The surface this binder covers has two characters. Its middle is greasy, built from aromatic and aliphatic side chains on the target's helices, and around that lie acidic residues, some on helices and others in a strand and loops near the end of the chain. The target is an ATPase from an unclassified Ruegeria, and the sequence shown may be one domain of it. The binder is a minibinder of 68 residues with three helices, of which the second and third do most of the touching.

Every structure and every outcome below is computed, not measured, so whether any of these proteins really binds is unknown.

Target sequence: MDLSFRATEAQASAGIADFSRQLLSRGVPPEWVDSVKIAVAEAINNVVEHAYAGPKPGMVNLRCRMMQTALEIQIVDKGVAMPGLHPPDGIPPNIVKERQLLPEGGFGWFMIHQLTSGVIYNREDGINRLCLTFDFADPP
Starting binder sequence: VDEEEAKELLREYPLSEARIERYHKLFAELVERIRKSGRSTPAARRMKRKVESMLYILRLMLEEVRSR

The predicted pose of the binder on its target:
Amino acid sequence: MDLSFRATEAQASAGIADFSRQLLSRGVPPEWVDSVKIAVAEAINNVVEHAYAGPKPGMVNLRCRMMQTALEIQIVDKGVAMPGLHPPDGIPPNIVKERQLLPEGGFGWFMIHQLTSGVIYNREDGINRLCLTFDFADPP
Amino acid sequence: VDEEEAKELLREYPLSEARIERYHKLFAELVERIRKSGRSTPAARRMKRKVESMLYILRLMLEEVRSR
């Protein structure tokens, strides 16, 4: 599943609504869709507010891989790096793992972290990639 | 989560009362949807705990900002 829209409040809202409808149509339970929607909306709001904070907003790509027991969501933009978000010293910029969490840059990031099973941020060649994982499998 | 954690979050994340109210409403609605779903699998219980924890801290943060 792959959606692209301009980083404006109106187009982001429409894109997220479309994304949510597609999750529902594929049988994702509504309460999971709502949880995903909150986290994704907050992540995209960060892009709208920070990556392209000017009169000419760029594009956002929203990609989802639907696994049998998880959702893997990638949010991509070509804006500036998220404020205070740098890989820890000595780690290549394109290698950011779950244990190396997003810097404490805003309450939205706190919310995203609480709602997801994993958060990974990469910045390489002027591209921000934020990967969110929602694991809804029952453990054995 | 306690009152001191809510105060620390407000110091670190300077949120407006209106924004805290919006987040609180979103999570209150989500808790209600989870309750109405009736699912009690371990995954559903994990999600419920996460959302209830968020709702609780948002309520504490809202109370703190209103007391100022």
């Amino acid at each position: 599943m792959d959606l692209s829209f301009r980083a404006t409040e109106a187009q982001a809202s429409a894109g997220i609504a479309d994304f949510s409808r597609q999750l529902l149509s594929r049988g994702v339970p509504p309460e999971w869709v709502d949880s995903v929607k909150i986290a994704v909306a907050e992540a995209i709001n960060n892009v709208v507010e920070h990556a392209y904070a000017g009169p000419k907003p760029g594009m956002v790509n929203l990609r989802c891989r639907m696994m049998q027991t998880a959702l893997e969501i990638q949010i991509v933009d070509k804006g500036v790096a998220m404020p205070g978000l740098h890989p820890p010293d000595g780690i290549p910029p394109n290698i950011v793992k779950e244990r190396q969490l997003l810097p404490e840059g805003g309450f939205g990031w706190f919310m995203i972290h609480q709602l997801t099973s994993g958060v990974i941020y990469n910045r390489e060649d002027g591209i921000n990639r934020l990967c969110l994982t929602f694991d809804f499998a029952d453990p054995p | 989560v306690d009152e001191e954690e809510a105060k620390e979050l407000l110091r670190e994340y300077p949120l407006s009362e209106a924004r805290i109210e919006r987040y609180h409403k979103l999570f209150a609605e989500l808790v209600e949807r989870i309750r109405k779903s009736g699912r009690s699998t371990p995954a559903a219980r994990r999600m419920k705990r996460k959302v209830e924890s968020m709702l609780y801290i948002l309520r504490l943060m809202l109370e703190e900002v209103r007391s100022r």

In the starting model, the binder's Tyr23, Phe27, Met54, Leu58 and Met61 sit over the target's greasy patch, which includes Ile38, Phe107, Phe110, Met111 and Leu115. The binder's Arg33 and Arg39 form salt bridges with the target's Asp34 and Glu31. The third helix begins near the target's Asp138. Each step below changes one or two binder residues in the best design so far, and a change is carried forward only if the result ranks better.

The first step makes two swaps in helix 3, K50N/M61Q. The pair ranks far worse, so the starting design remains the best design so far. Before the change, the Lys50 side chain hydrogen-bonds to the backbone of the target's Thr116, and Met61 rests on the target's Phe107. Neither new side chain is placed reliably. Asn is shorter than Lys and uncharged, and Gln is more polar than Met, so both contacts may suffer, but the step cannot say which swap matters more.

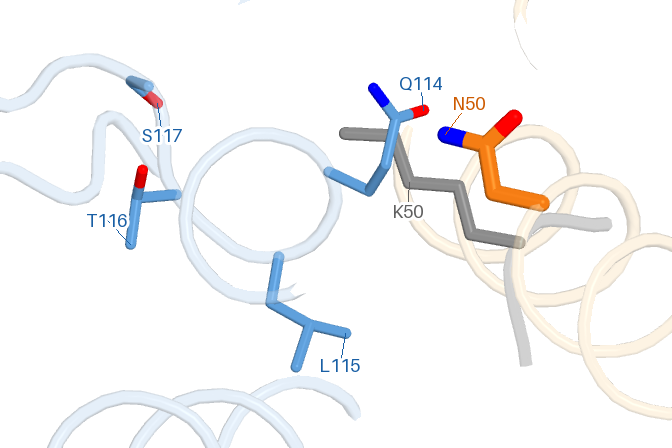
Close-up of K50N, with the old side chain in gray, the new one in orange and the target's Gln114, Leu115, Thr116 and Ser117 in blue. These views use one predicted model apiece and draw its polar contacts as dashes; the description keeps to bonds found in a majority of the models.

Next comes L9F, in helix 1. It is predicted to be harmless but no better, and it is not kept. Leu9 has no steady contact with the target, whereas Phe9 reaches the target's Phe110, and the binder's Ile57 now touches that residue too. More greasy contact at this edge does not translate into a better rank, and the contacts do not explain why.

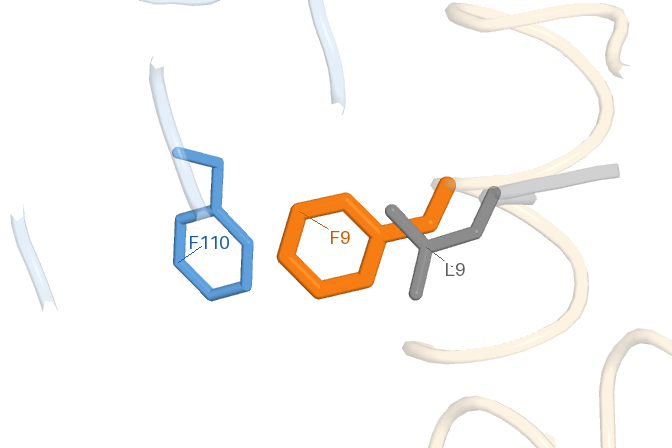
Close-up of L9F, with the target's Phe110 drawn.

The third step is R39Y, in the loop between helices 2 and 3. This variant is predicted to bind more weakly, and Arg39 stays. Arg39 lies against the target's Pro29 and forms a salt bridge with its Glu31. Tyr39 has no dependable position in the model. A likely reason for the drop is charge: Tyr is neutral and cannot replace the salt bridge with an acidic partner.

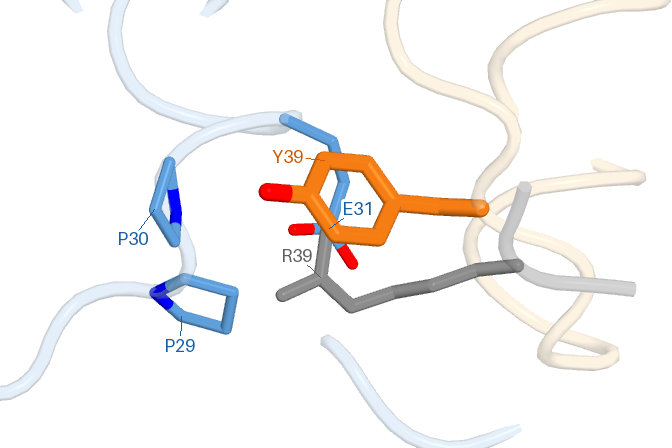
Close-up of R39Y, with the target's Pro29, Pro30 and Glu31 drawn.

Now Y23N, in helix 2. The modelled interface deteriorates, so the swap is dropped. Tyr23 does two jobs at once, hydrogen-bonding to the target's Glu42 and covering its Phe107 and Met111. Asn23 cannot be placed with confidence. Asn is polar and has no ring, so it probably gives up the greasy half of that role.

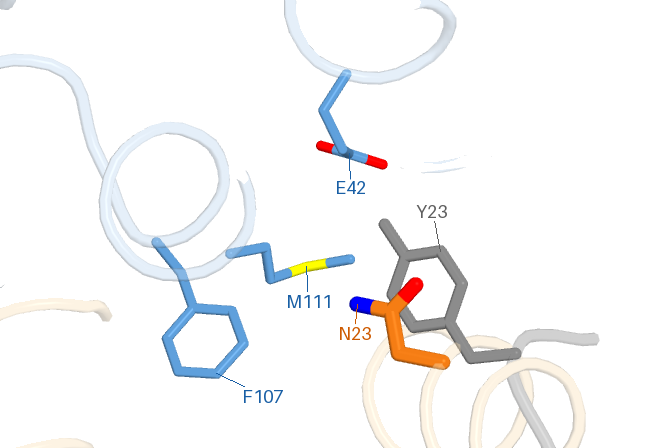
Close-up of Y23N, with the target's Glu42, Phe107 and Met111 drawn.

One helical turn further on, the swap is F27P. By the score it is inferior to the best design so far, which therefore stands. Phe27 fills a greasy spot made by the target's Ile38, Met111 and Leu115, while the position of Pro27 is uncertain. Proline is a poor fit inside a helix, so this swap may disturb the helix as well as remove the aromatic ring.

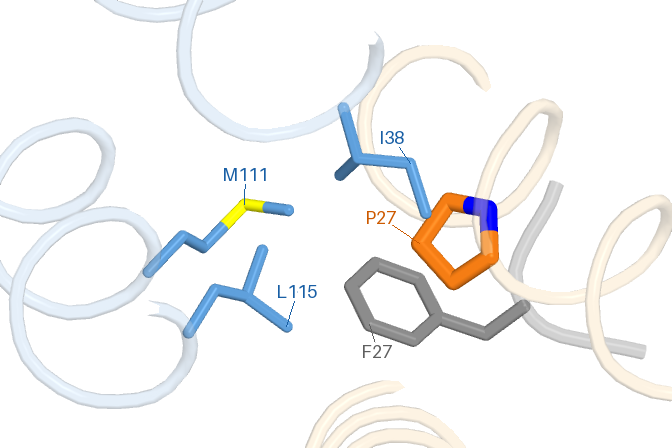
Close-up of F27P, with the target's Ile38, Met111 and Leu115 drawn.

The sixth step, A43F, falls near the start of helix 3. It is predicted to be harmful, and Ala43 is retained. The backbone of Ala43 hydrogen-bonds to the target's Asp138, and its small side chain lies against the same residue. The model gives no trustworthy placement for Phe43. A large greasy ring next to an acidic residue is a plausible mismatch.

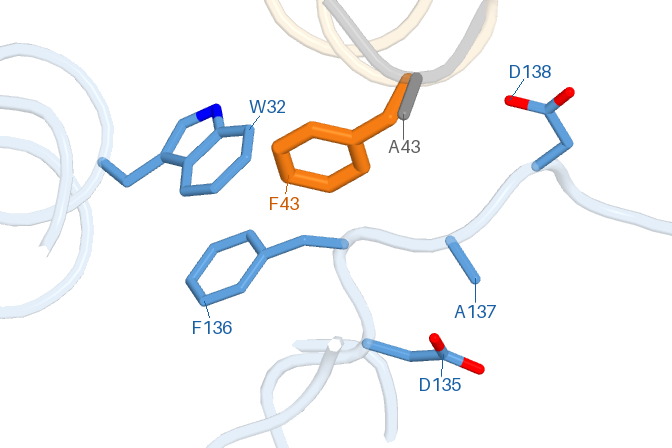
Close-up of A43F, with the target's Trp32, Asp135, Phe136, Ala137 and Asp138 drawn.

Back at position 27, the swap is now F27A. This one also ranks worse, and Phe27 remains. Ala27 has no steady contact with the target. Neighbors shift a little: the binder's Leu30 picks up the target's Ile38, and Met54 gains Leu115 but loses Phe110. Alanine suits a helix well, so the loss here more likely reflects missing greasy bulk.

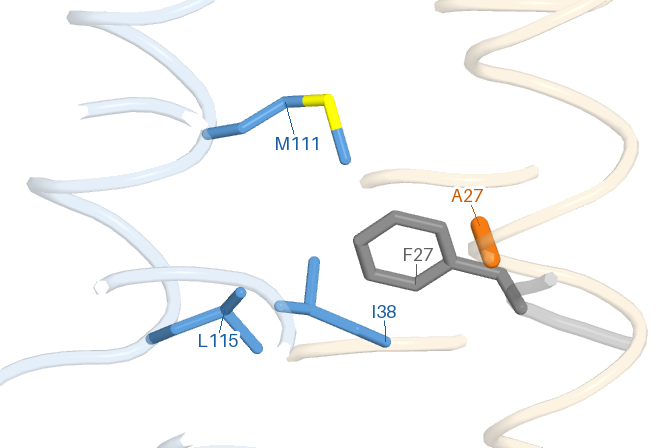
Close-up of F27A, with the target's Ile38, Met111 and Leu115 drawn.

Position 43 returns with a different side chain, A43R. The modelled interface improves, and this variant becomes the best design so far. Arg43 keeps the backbone hydrogen bond to the target's Asp138 and spreads over Asp135, Phe136, Ala137 and Asp138, while its side chain hydrogen-bonds to the backbone of Ala137. A positive charge near two aspartates is the probable advantage, and it fits with the poorer result for neutral Phe at the same place.

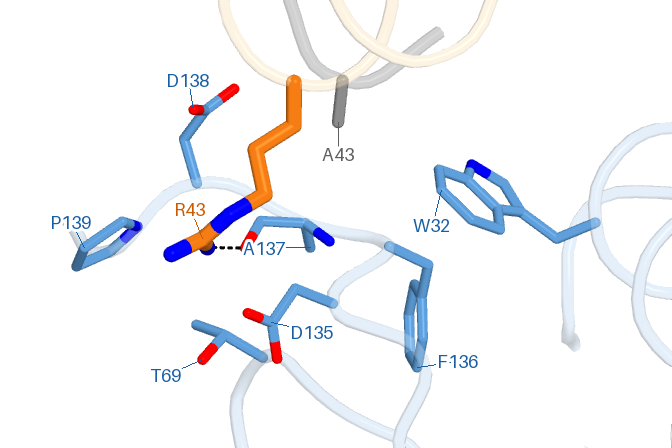
Close-up of A43R, with the target's Trp32, Thr69, Asp135, Phe136, Ala137, Asp138 and Pro139 drawn.

With Arg43 in place, the next step is R33Y, in helix 2. It is predicted to bind far more weakly, so Arg33 stays. Arg33 touches the target's Pro30 and Glu31 and forms a salt bridge with Asp34. Tyr33 is not confidently positioned. As at position 39, Tyr brings no positive charge to an acidic neighborhood, which probably contributes to the large drop.

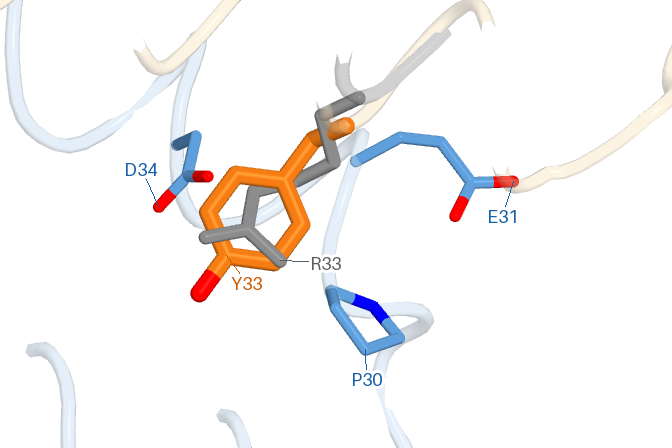
Close-up of R33Y, with the target's Pro30, Glu31 and Asp34 drawn.

The tenth step is M47H, in helix 3, facing the target's Glu31 and Trp32. The new variant is superior by the score and is carried forward. His47 keeps both of Met47's contacts and adds a hydrogen bond to the target's Ser35. The likely gain is polarity: His can lie against Trp32 as Met did, and can also hydrogen-bond, which Met's side chain does poorly.

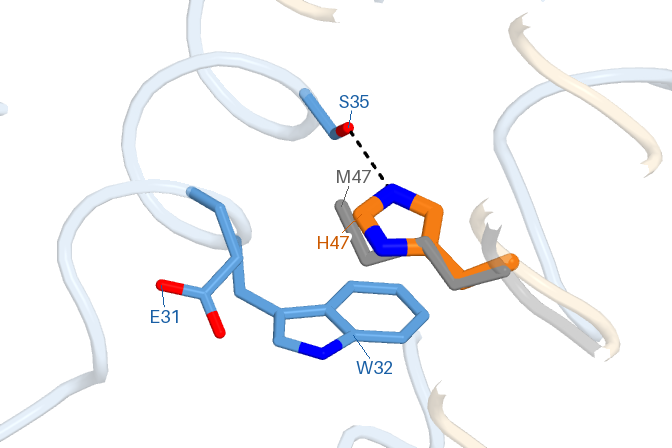
Close-up of M47H, with the target's Glu31, Trp32 and Ser35 drawn.

Two swaps come together next, I34R/K50R, one in helix 2 and one in helix 3. The pair ranks worse and is set aside. Each new side chain gains something: Arg34 hydrogen-bonds to the backbone of the target's Glu31, and Arg50 to the backbone of Thr116. Elsewhere, the binder's Phe27 loses Ile38, Leu30 loses Glu31 and Arg33 loses Pro30. These losses may outweigh the gains, but the step does not separate the two swaps.

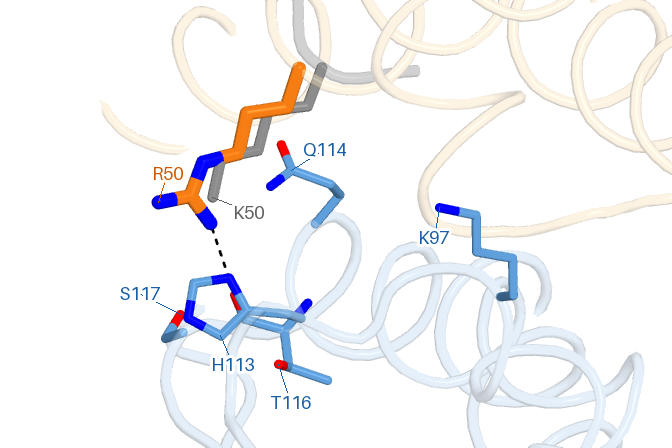
Close-up of K50R, with the target's Lys97, His113, Gln114, Thr116 and Ser117 drawn.

The following step also pairs two swaps, T41G/S53E. It is predicted to bind more tightly, and both changes enter the best design so far. Thr41, in the loop before helix 3, gives up its hydrogen bond to the target's Asp138, and Gly41 scarcely meets that residue. In helix 3, Ser53 had no steady contact, while Glu53 hydrogen-bonds to the target's Gln114. Arg43 also gains hydrogen bonds to Thr69. The new polar contacts may be what helps, though neither swap is tested alone.

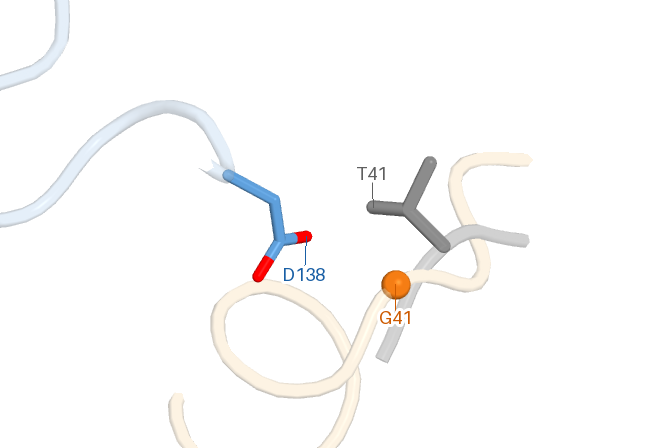
Close-up of T41G, with the target's Asp138 drawn.

At the first turn of helix 3, the swap is P42R. Its rank is essentially unchanged, so Pro42 is kept. Pro42 lies against the target's Asp138, and Arg42 instead makes a backbone hydrogen bond to it. The binder's Arg39 gains a contact with Glu31, but Leu30 loses one there. Arg43 already brings positive charge to this corner, which may be why another arginine adds little.

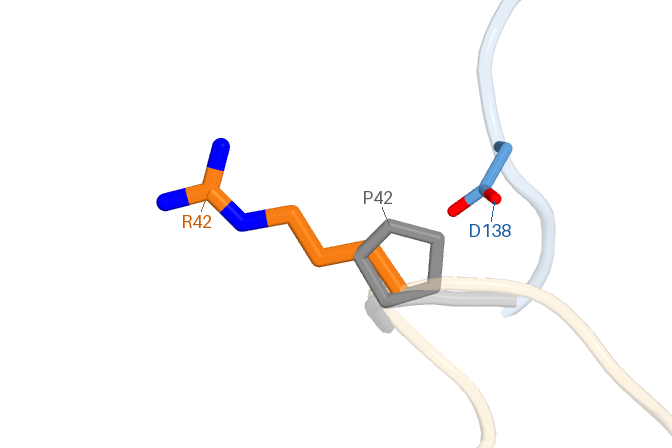
Close-up of P42R, with the target's Asp138 drawn.

The next swap, R22S, is in helix 2. It makes no real difference to the prediction, and the best design so far is unchanged. Neither Arg22 nor Ser22 has a steady contact with the target, so a flat result is unsurprising.

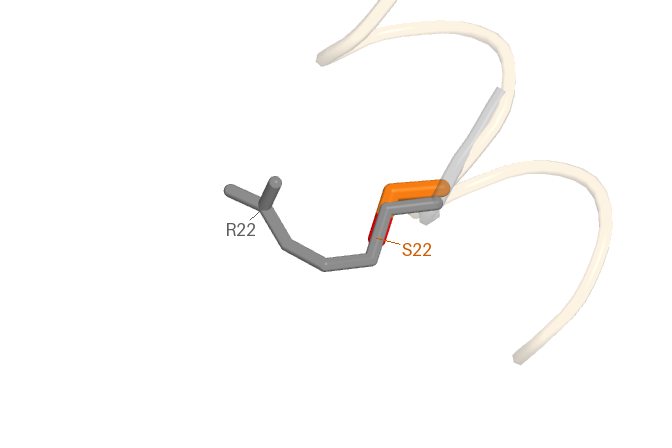
Close-up of R22S, where no target residue is close enough to be drawn.

Step fifteen joins two swaps in helix 2, Y23R/L30A. The modelled interface deteriorates, and neither is retained. Arg23 forms a salt bridge with the target's Glu42 and keeps Met111, but loses Phe107. Ala30 moves from Glu31 to Asp34. Arg43 also loses its hydrogen bonds to Thr69. Less greasy cover is a reasonable suspect, but from this pair alone the blame cannot be divided.

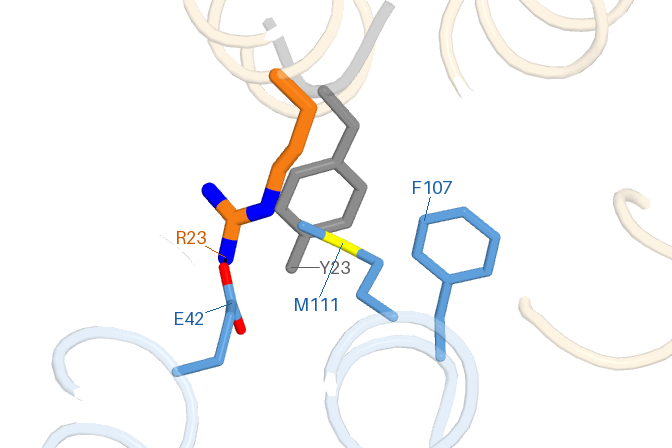
Close-up of Y23R, with the target's Glu42, Phe107 and Met111 drawn.

Position 27 is visited a third time, with F27V. The outcome is level with the best design so far, which keeps Phe27. Val27 only grazes the target's Met111, where Phe27 covered Met111 and Leu115. The binder's Met54 now reaches Leu115, though it leaves Phe107, and Tyr13 gains a hydrogen bond to the backbone of Leu102. Val is greasy and bulkier than Ala, which may explain why it is tolerated better.

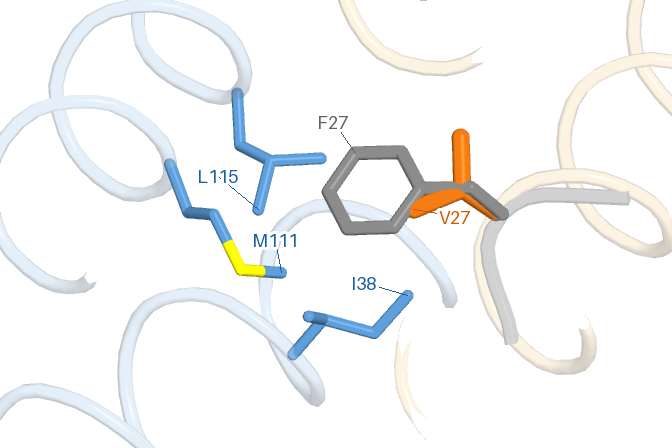
Close-up of F27V, with the target's Ile38, Met111 and Leu115 drawn.

Next is a pair in helix 3, K50R/Y56R. Together they are predicted to be harmless, without any gain, and are not adopted. Arg50 keeps the side-chain hydrogen bonds that Lys50 makes to the backbone of the target's His113 and Thr116, though the contacts with Gln114 go. Position 56 has no steady contact before or after. Lys and Arg are both long and positively charged, which probably makes them near equivalents here.

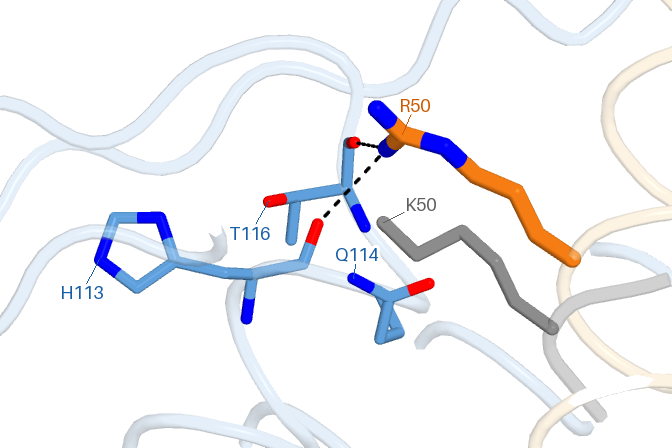
Close-up of K50R, with the target's His113, Gln114 and Thr116 drawn.

I34R now appears by itself, in helix 2. It ranks worse, and Ile34 stays. Arg34 still lies against the target's Glu31 and adds a salt bridge with it, yet Lys50 loses its hydrogen bonds to the backbone of His113 and Thr116, and Met54 loses Met111. Since Arg39 already pairs with Glu31, a further positive charge may be redundant. The earlier pair containing I34R also ranked worse, which is consistent with this result.

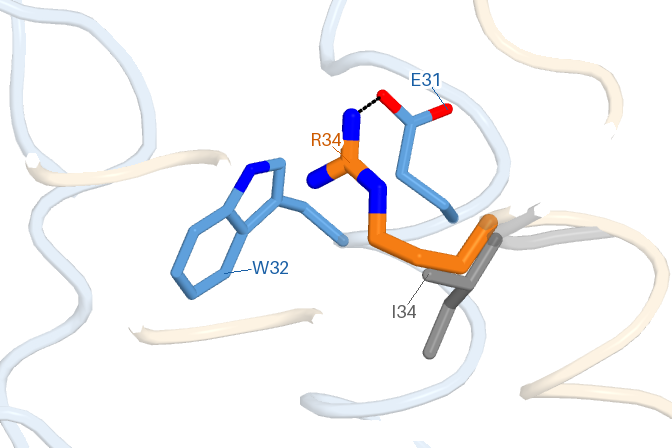
Close-up of I34R, with the target's Glu31 and Trp32 drawn.

The last step is Y23R without a partner. It is predicted to be strongly harmful, so the best design so far survives. On paper Arg23 looks adequate, with a salt bridge to the target's Glu42 and contacts with Phe107 and Met111, and the only listed loss is Arg43's contact with Pro139. The contacts therefore do not account for the size of the drop. The missing aromatic ring is one possible cause, and would fit the Asn result too.

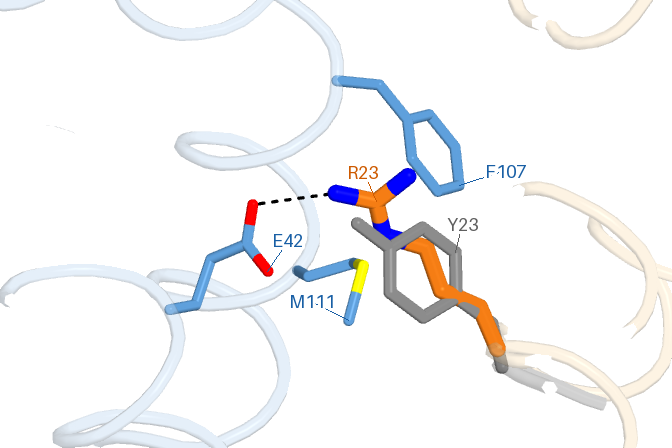
Close-up of Y23R, with the target's Glu42, Phe107 and Met111 drawn.

The overall best is the design from the T41G/S53E step. It differs from the start by T41G, A43R, M47H and S53E, and it ranks far better than the starting design.

Final binder sequence: VDEEEAKELLREYPLSEARIERYHKLFAELVERIRKSGRSGPRARRHKRKVEEMLYILRLMLEEVRSR

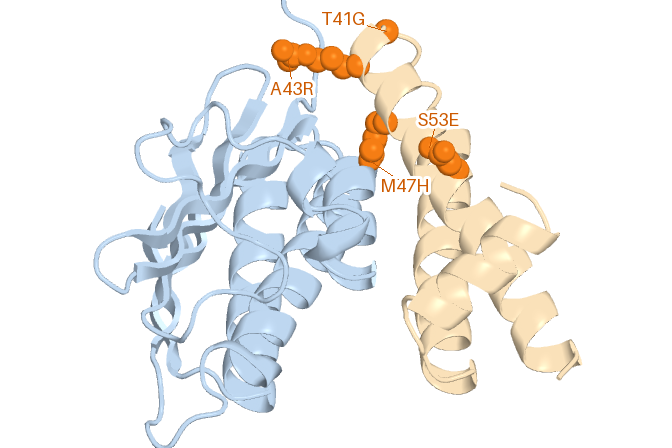
The whole final complex, with the target in pale blue, the binder in pale orange and the side chains that differ from the start as orange spheres.

What, then, does this target want from a binder? Over the greasy patch, the predictions favor an aromatic residue at position 23, where Tyr also hydrogen-bonds to the target's Glu42 and neither Asn nor Arg ranks as well. Position 27 calls for greasy bulk: Phe and Val are about level, while Ala and Pro fall behind. Met54, Leu58 and Met61 extend this cover, though Met61 was changed only alongside Lys50, so its own weight is unsettled.

Around the patch, the predictions favor positive charge matched to the target's acids: Arg33 near Asp34, Arg39 near Glu31, and Arg43 near Asp135 and Asp138. More charge is not always better, since Arg at position 34 ranks worse even with a salt bridge, and Ile is preferred there. Position 47 favors His, which touches Trp32 and hydrogen-bonds to Ser35. Position 50 seems to accept either Lys or Arg, judging from a paired test, while Gly41 and Glu53 are supported only as a pair.

The predictions advise against Tyr in place of the arginines at 33 and 39, a large greasy ring at 43, and proline within helix 2 at 27. They also carry a general caution: a new contact, even a salt bridge, is no guarantee of a better rank, so each swap is best judged by what the whole interface keeps as well as by what it gains.